User: I'm looking at a 65-residue minibinder against a DisA/LigA helix-hairpin-helix motif domain-containing protein from Bacillaceae.
Target: MKRHYDIAQEELSFYGNEGTSLQNILAVLIGPKSEPSLTGQLASLGINRLSDLSIEELKKFQGIGEIAAKRIVSAFGLANH
Starting binder: MTIREEFEEALERRRERYRRLMAEVENPSPEDEALLAFEGLVSNPATYDALFRLFVEVKRARAAQ

Computed backbone of the complex, before any changes:
């Protein structure tokens, strides 16, 4: 069975996919141990809400540790500045 | 300028900021720590692609406002 991470990578690389799933982006950023329930919960917040969350706020989500939170904040920070 | 070019300029600005922090700061802020995590994302092809795709989605969301 393929991991959520492996499926997300394949879908992001798939030619002709016009819509990029935020859930899939988050799965790749968080890493190989990410779970669909976690990335789905985060994705449901939407881009604007996610970009406003601090590292400490992100760490409150089950499955988000220090490294994953820093990755998410840095990724949104790149696009916001 | 293309969205790819905007992304590459943003990457270079982040790399310059990182170099300055390494030269000047011993006690980084939380935002500085997020910047330090940045290099791991850029060096991995999978996360590099995810960074670009997120960059596009944020720009698209802002244009819709």
């Amino acid at each position: 069975m393929k991991r959520h991470y492996d499926i997300a990578q394949e879908e992001l690389s798939f030619y002709g996919n016009e819509g990029t799933s935020l859930q899939n982006i988050l799965a790749v950023l968080i890493g190989p141990k990410s779970e669909p329930s976690l990335t789905g919960q985060l994705a449901s917040l939407g881009i604007n809400r996610l970009s406003d969350l601090s590292i400490e706020e992100l760490k409150k989500f089950q499955g988000i540790g220090e490294i994953a939170a820093k990755r998410i904040v840095s990724a949104f920070g790149l696009a916001n500045h | 300028m293309t969205i790819r070019e905007e992304f590459e300029e943003a990457l270079e600005r982040r790399r310059e900021r990182y170099r300055r922090l390494m030269a000047e700061v011993e006690n980084p802020s939380p935002e500085d720590e997020a910047l330090l995590a940045f290099e791991g994302l850029v060096s991995n092809p999978a996360t590099y692609d995810a960074l670009f795709r997120l960059f596009v989605e944020v720009k698209r969301a802002r244009a819709a406002q």
How does the starting design sit?

Model: Its helix 3 does most of the work. The binder's Ala50, Leu51 and Leu54 lie against the target's Val28, Leu29, Ile25, Ala75 and Phe76, while Val58 reaches Ile47, Phe76 and Ala79. Binder residues Phe7, Ala10, Leu11, Phe38 and Phe55 surround the target's Leu78. At the edges, binder Glu33 forms a salt bridge with target Lys70, and binder Arg14 hydrogen-bonds to the backbone of target Gly77. Nobody has measured binding here: structures and effects alike are computed by a structure prediction model.

User: Is the R14H + R62D mutant predicted to lose affinity for the target?

Model: Arg14 has that Gly77 bond and touches Leu78; Arg62 hydrogen-bonds to target Asn80. No, predicted affinity is preserved. His14 keeps only Leu78, and Asp62 finds no steady partner. Elsewhere, the backbone of binder Ala34 gains a hydrogen bond to target Ser74. Perhaps such gains offset the lost polar contacts. The starting design remains the best so far.

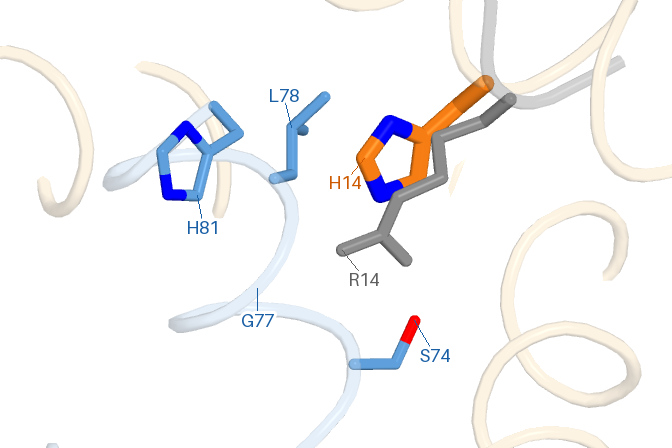
Close-up of R14H, with the old side chain gray, the new one orange, and target residues Ser74, Gly77, Leu78 and His81 blue. Throughout, dashed lines are the polar contacts of just the one model drawn; the description keeps to bonds found in a majority of the models.

User: Is the A10I + A50G + K59Y mutant predicted to be a stronger or weaker binder than the best design so far?

Model: Ala10 touches target Leu78, Ala50 sits against Val28 and Leu29, and Lys59 only grazes Ala79. Weaker, by a large predicted margin. The model no longer places the binder reliably, so there are no new contacts to read. Glycine loosens helices and removes Ala50's methyl group, which may contribute, but the three mutations can't be separated. None is kept.

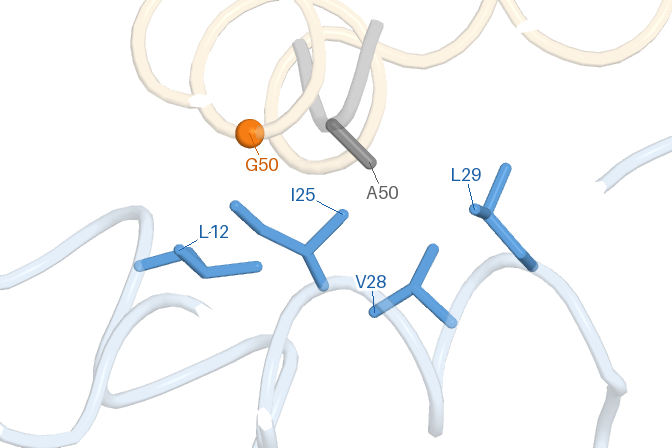
Close-up of A50G beside target residues Leu12, Ile25, Val28 and Leu29.

User: In the computational model, does E33D + F38N + L54F + R60S tighten or loosen the complex?

Model: Glu33 pairs with target Lys70, Phe38 covers Leu78, Leu54 fills the space by Ile25, Ala75 and Phe76, and Arg60 brushes Glu18. The mutant loosens the modelled complex. Asp33 keeps the salt bridge, and Phe54 even adds Leu22, Leu29 and Ile47. Asn38, however, swaps Leu78 for Ser74, and Ser60 touches nothing steadily. Losing an apolar side chain at 38 may hurt, though the mixture doesn't prove it. The starting design stays the best.

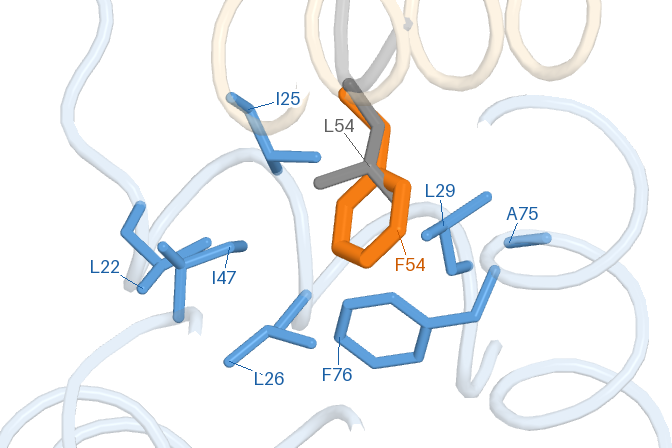
Close-up of L54F with target residues Leu22, Ile25, Leu26, Leu29, Ile47, Ala75 and Phe76.

User: With respect to the target, is the L11E + R13Q + F38P + L51M mutant predicted to bind more tightly than the best design so far?

Model: Leu11 and Phe38 both touch target Leu78, Arg13 skims His81, and Leu51 rests on Leu29 and Ala75. No; binding is predicted to be weaker. The binder shifts, Glu11 scarcely meets Leu78, Pro38 and Gln13 meet nothing steadily, and Met51 keeps only Ala75. Arg14's bond to Gly77 and Glu33's salt bridge also disappear. A charge facing Leu78 is a plausible culprit, as is a proline within helix 2. The mutations are dropped.

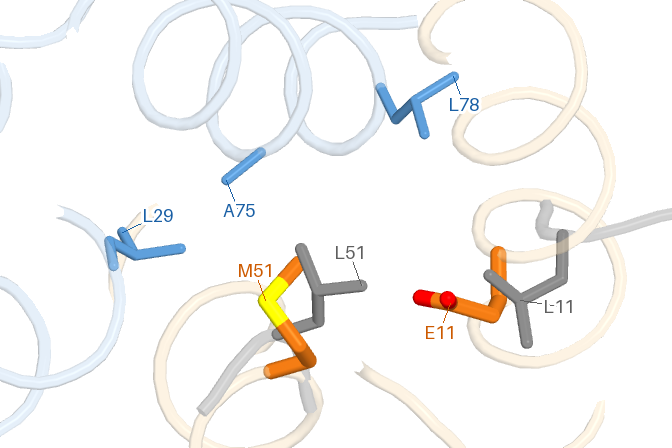
Close-up of L51M and L11E with target residues Leu29, Ala75 and Leu78.

User: Is it true that E16A + A34L would leave predicted binding to the target unaffected?

Model: Glu16 has no steady target contact, and Ala34 just grazes Ile55, Lys70, Val73 and Ser74. No, predicted binding would rise. Leu34 now rests firmly on Ile55, Lys70 and Val73, and binder Leu41 gains Leu29, although Leu11 loses Leu78. Ala16 still touches nothing, so the larger apolar side chain at 34 is the likelier source, but the pair was not split. Both mutations carry forward in the new best design.

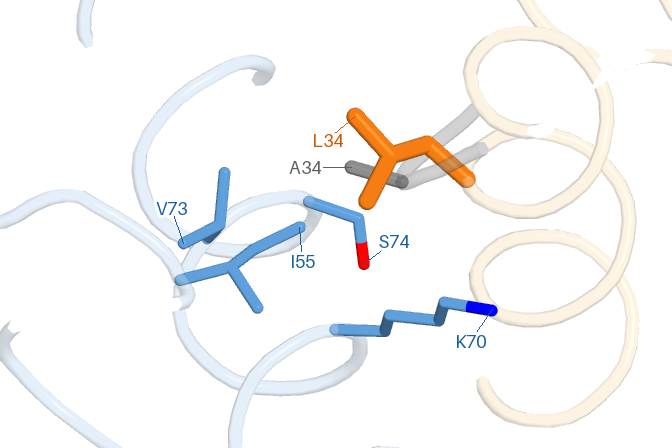
Close-up of A34L with target residues Ile55, Lys70, Val73 and Ser74.

User: Is the E33Q + L54I + A61V mutant worth synthesizing if I want predicted binding to be tighter?

Model: Glu33 holds Lys70, Leu54 sits among Ile25, Ala75 and Phe76, and Ala61 touches Ile47. Probably not; predicted binding looks unchanged. Gln33 replaces the salt bridge with a hydrogen bond to Lys70, while Ile54 and Val61 keep their predecessors' partners. That fits similar apolar side chains substituting for one another. The best design so far is unaltered.

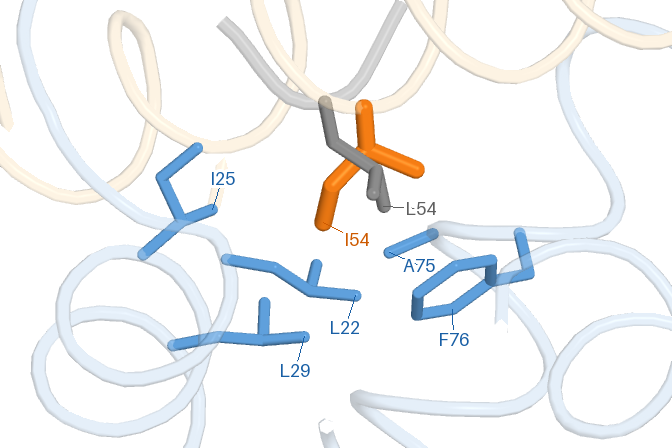
Close-up of L54I with target residues Leu22, Ile25, Leu29, Ala75 and Phe76.

User: Is the A37P + L54D mutant predicted to lose affinity for the target?

Model: Ala37 lies on target Lys70, and Leu54 occupies that same apolar site by Ile25, Ala75 and Phe76. Yes, the predicted loss is large, and the model gives no trustworthy arrangement. An acid among apolar residues, or a proline inside helix 2, could each be damaging; this mutant can't say which matters more. Neither is retained.

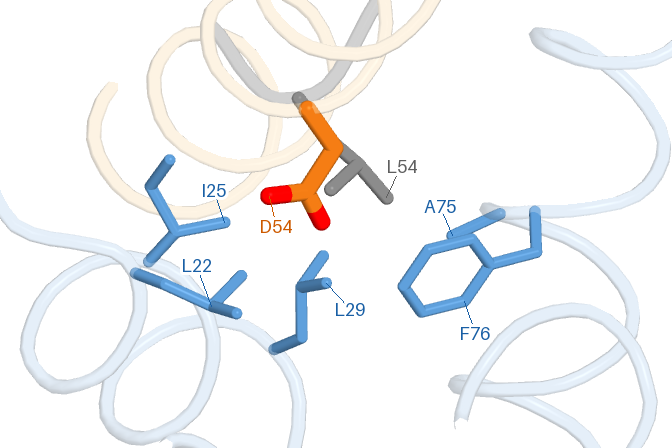
Close-up of L54D, with the mutant laid onto the earlier design's pose, and target residues Leu22, Ile25, Leu29, Ala75 and Phe76.

User: Is the L41Y + A61K mutant predicted to be a stronger or weaker binder than the best design so far?

Model: Leu41 contacts target Leu29 and Arg71; Ala61 contacts Ile47. Weaker, according to the prediction. Tyr41 keeps both neighbours and adds a hydrogen bond to the backbone of Leu29, but Lys61 gives up Ile47 and merely skims Asn48. Binder Phe38 also loses Leu78, and Thr47 loses Val28. Putting a charge where Ala61 met an isoleucine may be part of the cost. Both mutations are set aside.

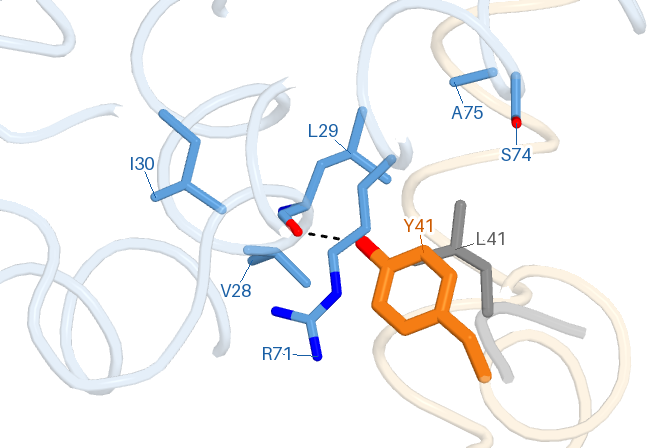
Close-up of L41Y with target residues Val28, Leu29, Ile30, Arg71, Ser74 and Ala75.

User: In the computational model, does E33Q alone tighten or loosen the complex with the target?

Model: Glu33 makes the salt bridge to target Lys70. Neither; the modelled complex is essentially as strong as before. Gln33 hydrogen-bonds to Lys70 instead. With no other mutation involved, this suggests that a polar partner for Lys70 suffices, charged or not. Glu33 stays in the best design.

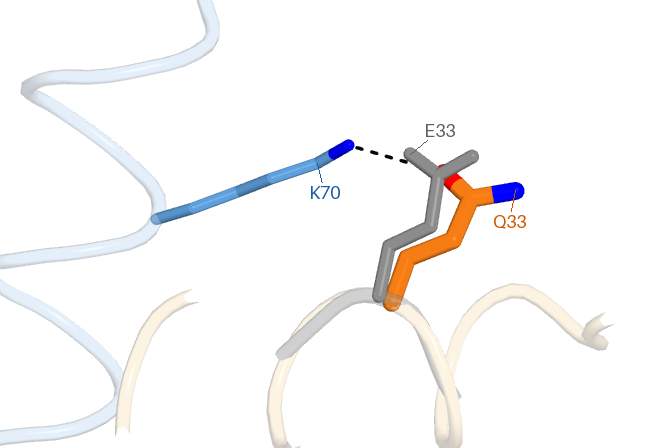
Close-up of E33Q with target residue Lys70.

User: With respect to the target, is the F38L + D49P + F52Y + E57L mutant predicted to bind more tightly than the best design so far?

Model: Phe38 touches target Ser74 and Leu78, Glu57 grazes Ile25 and Ile47, and Asp49 and Phe52 have no steady contact. Yes, it is predicted to bind more tightly. Leu38 keeps both partners, Leu57 settles on Leu22 and Ile47, Pro49 lightly meets Leu12, and Tyr52 still touches nothing. Binder Leu34 also gains Ser74. Replacing an acid with an apolar side chain at 57 plausibly helps, without being isolated. All four mutations carry forward.

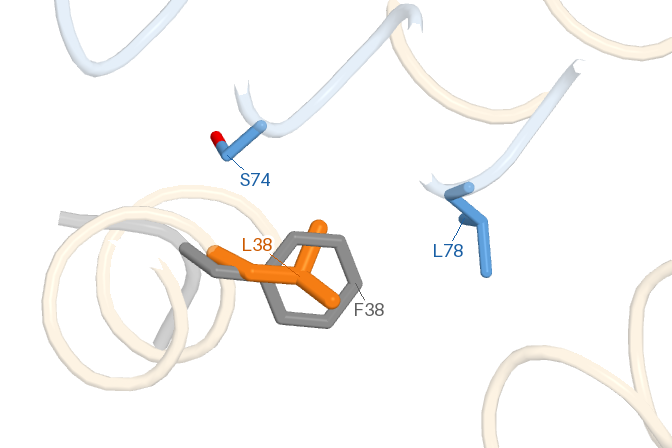
Close-up of F38L with target residues Ser74 and Leu78.

User: Is it true that L11T + E33A + L41I + V58I would leave predicted binding to the target unaffected?

Model: Leu11 touches target Leu78, Glu33 pairs with Lys70, Leu41 meets Leu29 and Arg71, and Val58 covers Ile47, Phe76 and Ala79. No, predicted binding would drop. The binder moves; Thr11 and Ile41 lose steady contact, and Ala33 trades Lys70 for Gly77 and Leu78. Ile58 keeps its partners and adds Ala75. The lost salt bridge may matter, but so may the other changes. The best design so far stands.

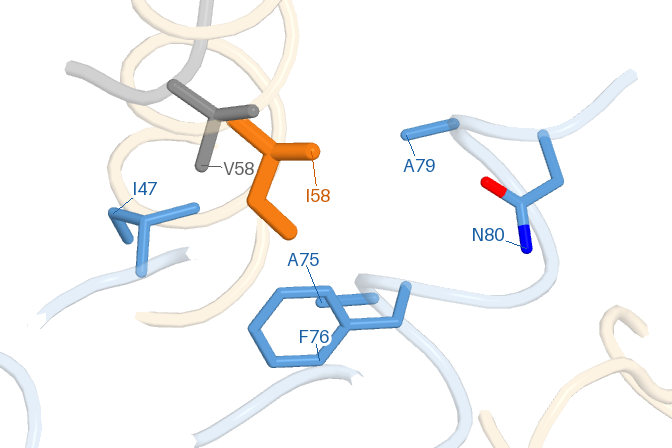
Close-up of V58I with target residues Ile47, Ala75, Phe76, Ala79 and Asn80.

User: Is the R17Q + R53A + K59M mutant worth synthesizing if I want predicted binding to be tighter?

Model: Arg17 touches nothing steadily. Arg53 lies on target Leu12, Glu18 and Ile25 and hydrogen-bonds to the backbones of Asn17 and Glu18, while Lys59 skims Ala79 and His81. Yes, likely worth it: binding is predicted to improve. Gln17 remains without contact, Ala53 keeps only Ile25, and Met59 rests on His81. Binder Pro49 gains Leu12 and Phe55 gains His81. These apolar gains may outweigh Arg53's lost bonds. All three mutations join the best design.

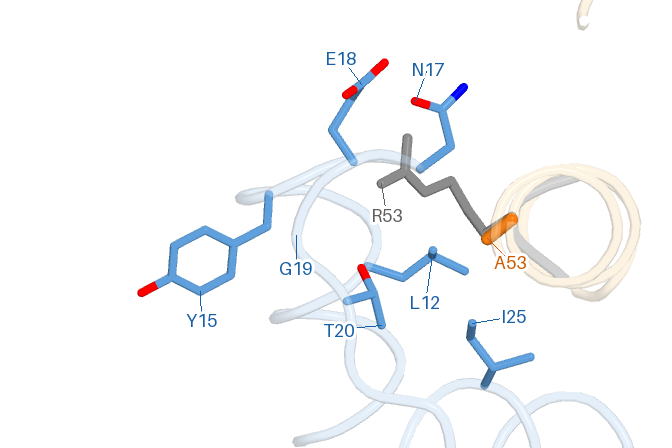
Close-up of R53A with target residues Leu12, Tyr15, Asn17, Glu18, Gly19, Thr20 and Ile25.

User: Is the L36I mutant predicted to lose affinity for the target?

Model: Leu36 has no steady target contact. No, it is predicted to gain affinity. Ile36 doesn't touch the target either. Binder Val56 picks up Asn17, while Glu33 now comes near the like-charged Glu66, normally unfavourable. The contacts don't really explain the gain. Because this mutation is alone, the predicted effect is its own, and it carries forward.

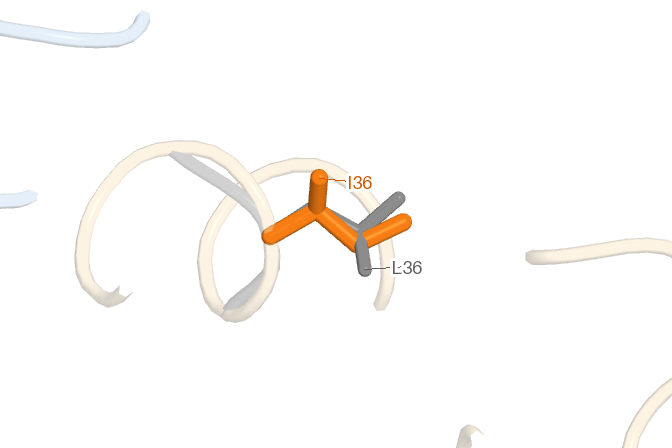
Close-up of L36I, with no target residue close enough to be drawn.

User: Is the V58Y mutant predicted to be a stronger or weaker binder than the best design so far?

Model: Val58 sits against target Ile47, Phe76 and Ala79. Neither; it is predicted to be about on par. Tyr58 keeps all three and adds contact and a hydrogen bond with Ser51. Meanwhile binder Phe55 and Met59 lose His81, which may cancel the benefit. Val58 stays.

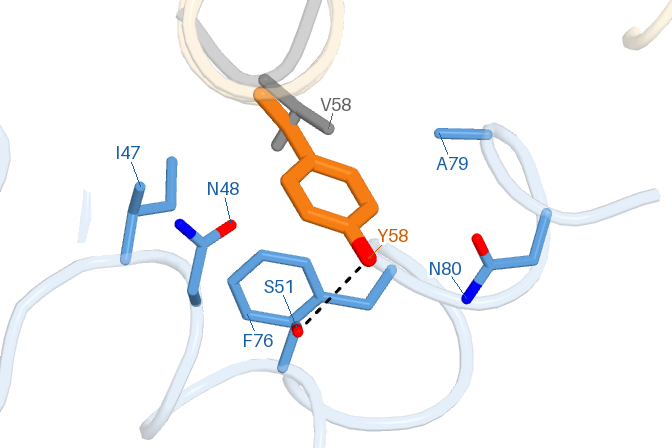
Close-up of V58Y with target residues Ile47, Asn48, Ser51, Phe76, Ala79 and Asn80.

User: In the computational model, does L11S + R14E + L38M + F55L tighten or loosen the complex with the target?

Model: Leu11 grazes target Leu78, Arg14 bonds to Gly77's backbone, Leu38 covers Ser74 and Leu78, and Phe55 spans Leu78, Ala79 and His81. It loosens the complex severely in the prediction, leaving no reliable placement. Four changes around one patch, including a reversed charge at 14, may be too much together; no single culprit can be named. All are discarded.

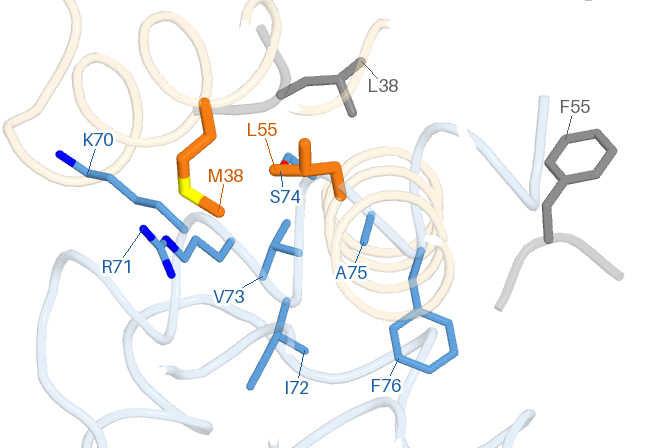
Close-up of F55L and L38M, with the mutant laid onto the earlier design's pose, and target residues Lys70, Arg71, Ile72, Val73, Ser74, Ala75 and Phe76.

User: With respect to the target, is the F7L + A50K + A53Y + L54V mutant predicted to bind more tightly than the best design so far?

Model: Phe7 touches target Leu78, Ala50 meets Val28 and Leu29, Ala53 meets Asn17 and Ile25, and Leu54 meets Ile25, Ala75 and Phe76. No; binding is predicted to be far weaker, again without a dependable pose. A long, charged lysine in place of Ala50 fits poorly with its apolar neighbours, though the other mutations could contribute. The best design is unchanged.

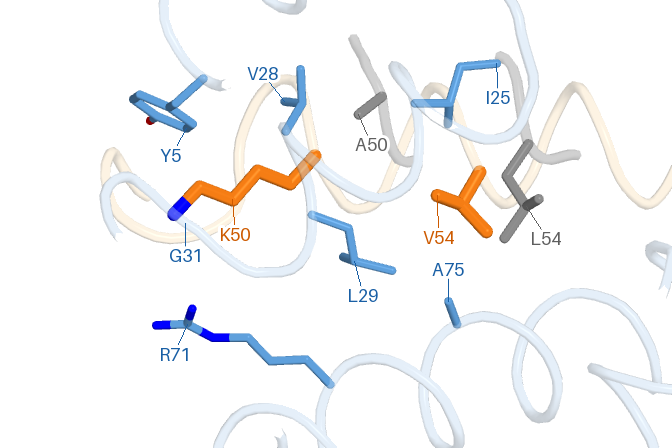
Close-up of L54V and A50K with target residues Tyr5, Ile25, Val28, Leu29, Gly31, Arg71 and Ala75.

User: So which design finishes as the overall best?

Model: The one that gained L36I, which also carries E16A, A34L, F38L, D49P, F52Y, E57L, R17Q, R53A and K59M. It is predicted to bind far better than the starting design.
Final binder: MTIREEFEEALERRRAQYRRLMAEVENPSPEDELLIALEGLVSNPATYPALYALFVLVMRARAAQ

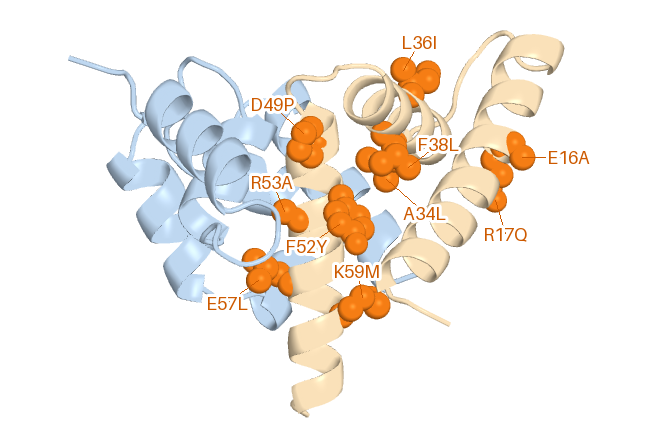
The whole final complex, with the target pale blue, the binder pale orange, and side chains that differ from the start shown as orange spheres.

User: What does this target want from a binder?

Model: The predictions favor an apolar helix 3. Leu54 belongs by target Ile25, Ala75 and Phe76; isoleucine appears tolerable, while aspartate and valine occur only in mutants that fail badly. Keep position 50 small, but not glycine, against Val28 and Leu29. Val58 suits Ile47, Phe76 and Ala79, and tyrosine is predicted to do about equally well there. Leucine at 57 and methionine at 59 accompany predicted gains, as does alanine at 53, so Arg53's hydrogen bonds seem dispensable.

On helix 2, favor leucine at 34, by Lys70 and Val73, and at 38, by Ser74 and Leu78. Leucine at 41 remains the safest choice by Leu29 and Arg71. Position 33 wants a polar partner for Lys70; glutamate and glutamine come out alike. Isoleucine at 36 is predicted to help, for reasons the contacts don't show. On helix 1, keep Phe7 and Leu11 near Leu78, since every polar replacement tried at 11 sits in a losing mutant.

Avoid acids at 11 and 54, lysine at 50 and 61, and proline at 37 and 38, although proline at 49 is accepted. Most of these warnings come from combined mutations, so they are cautions, not proven single effects.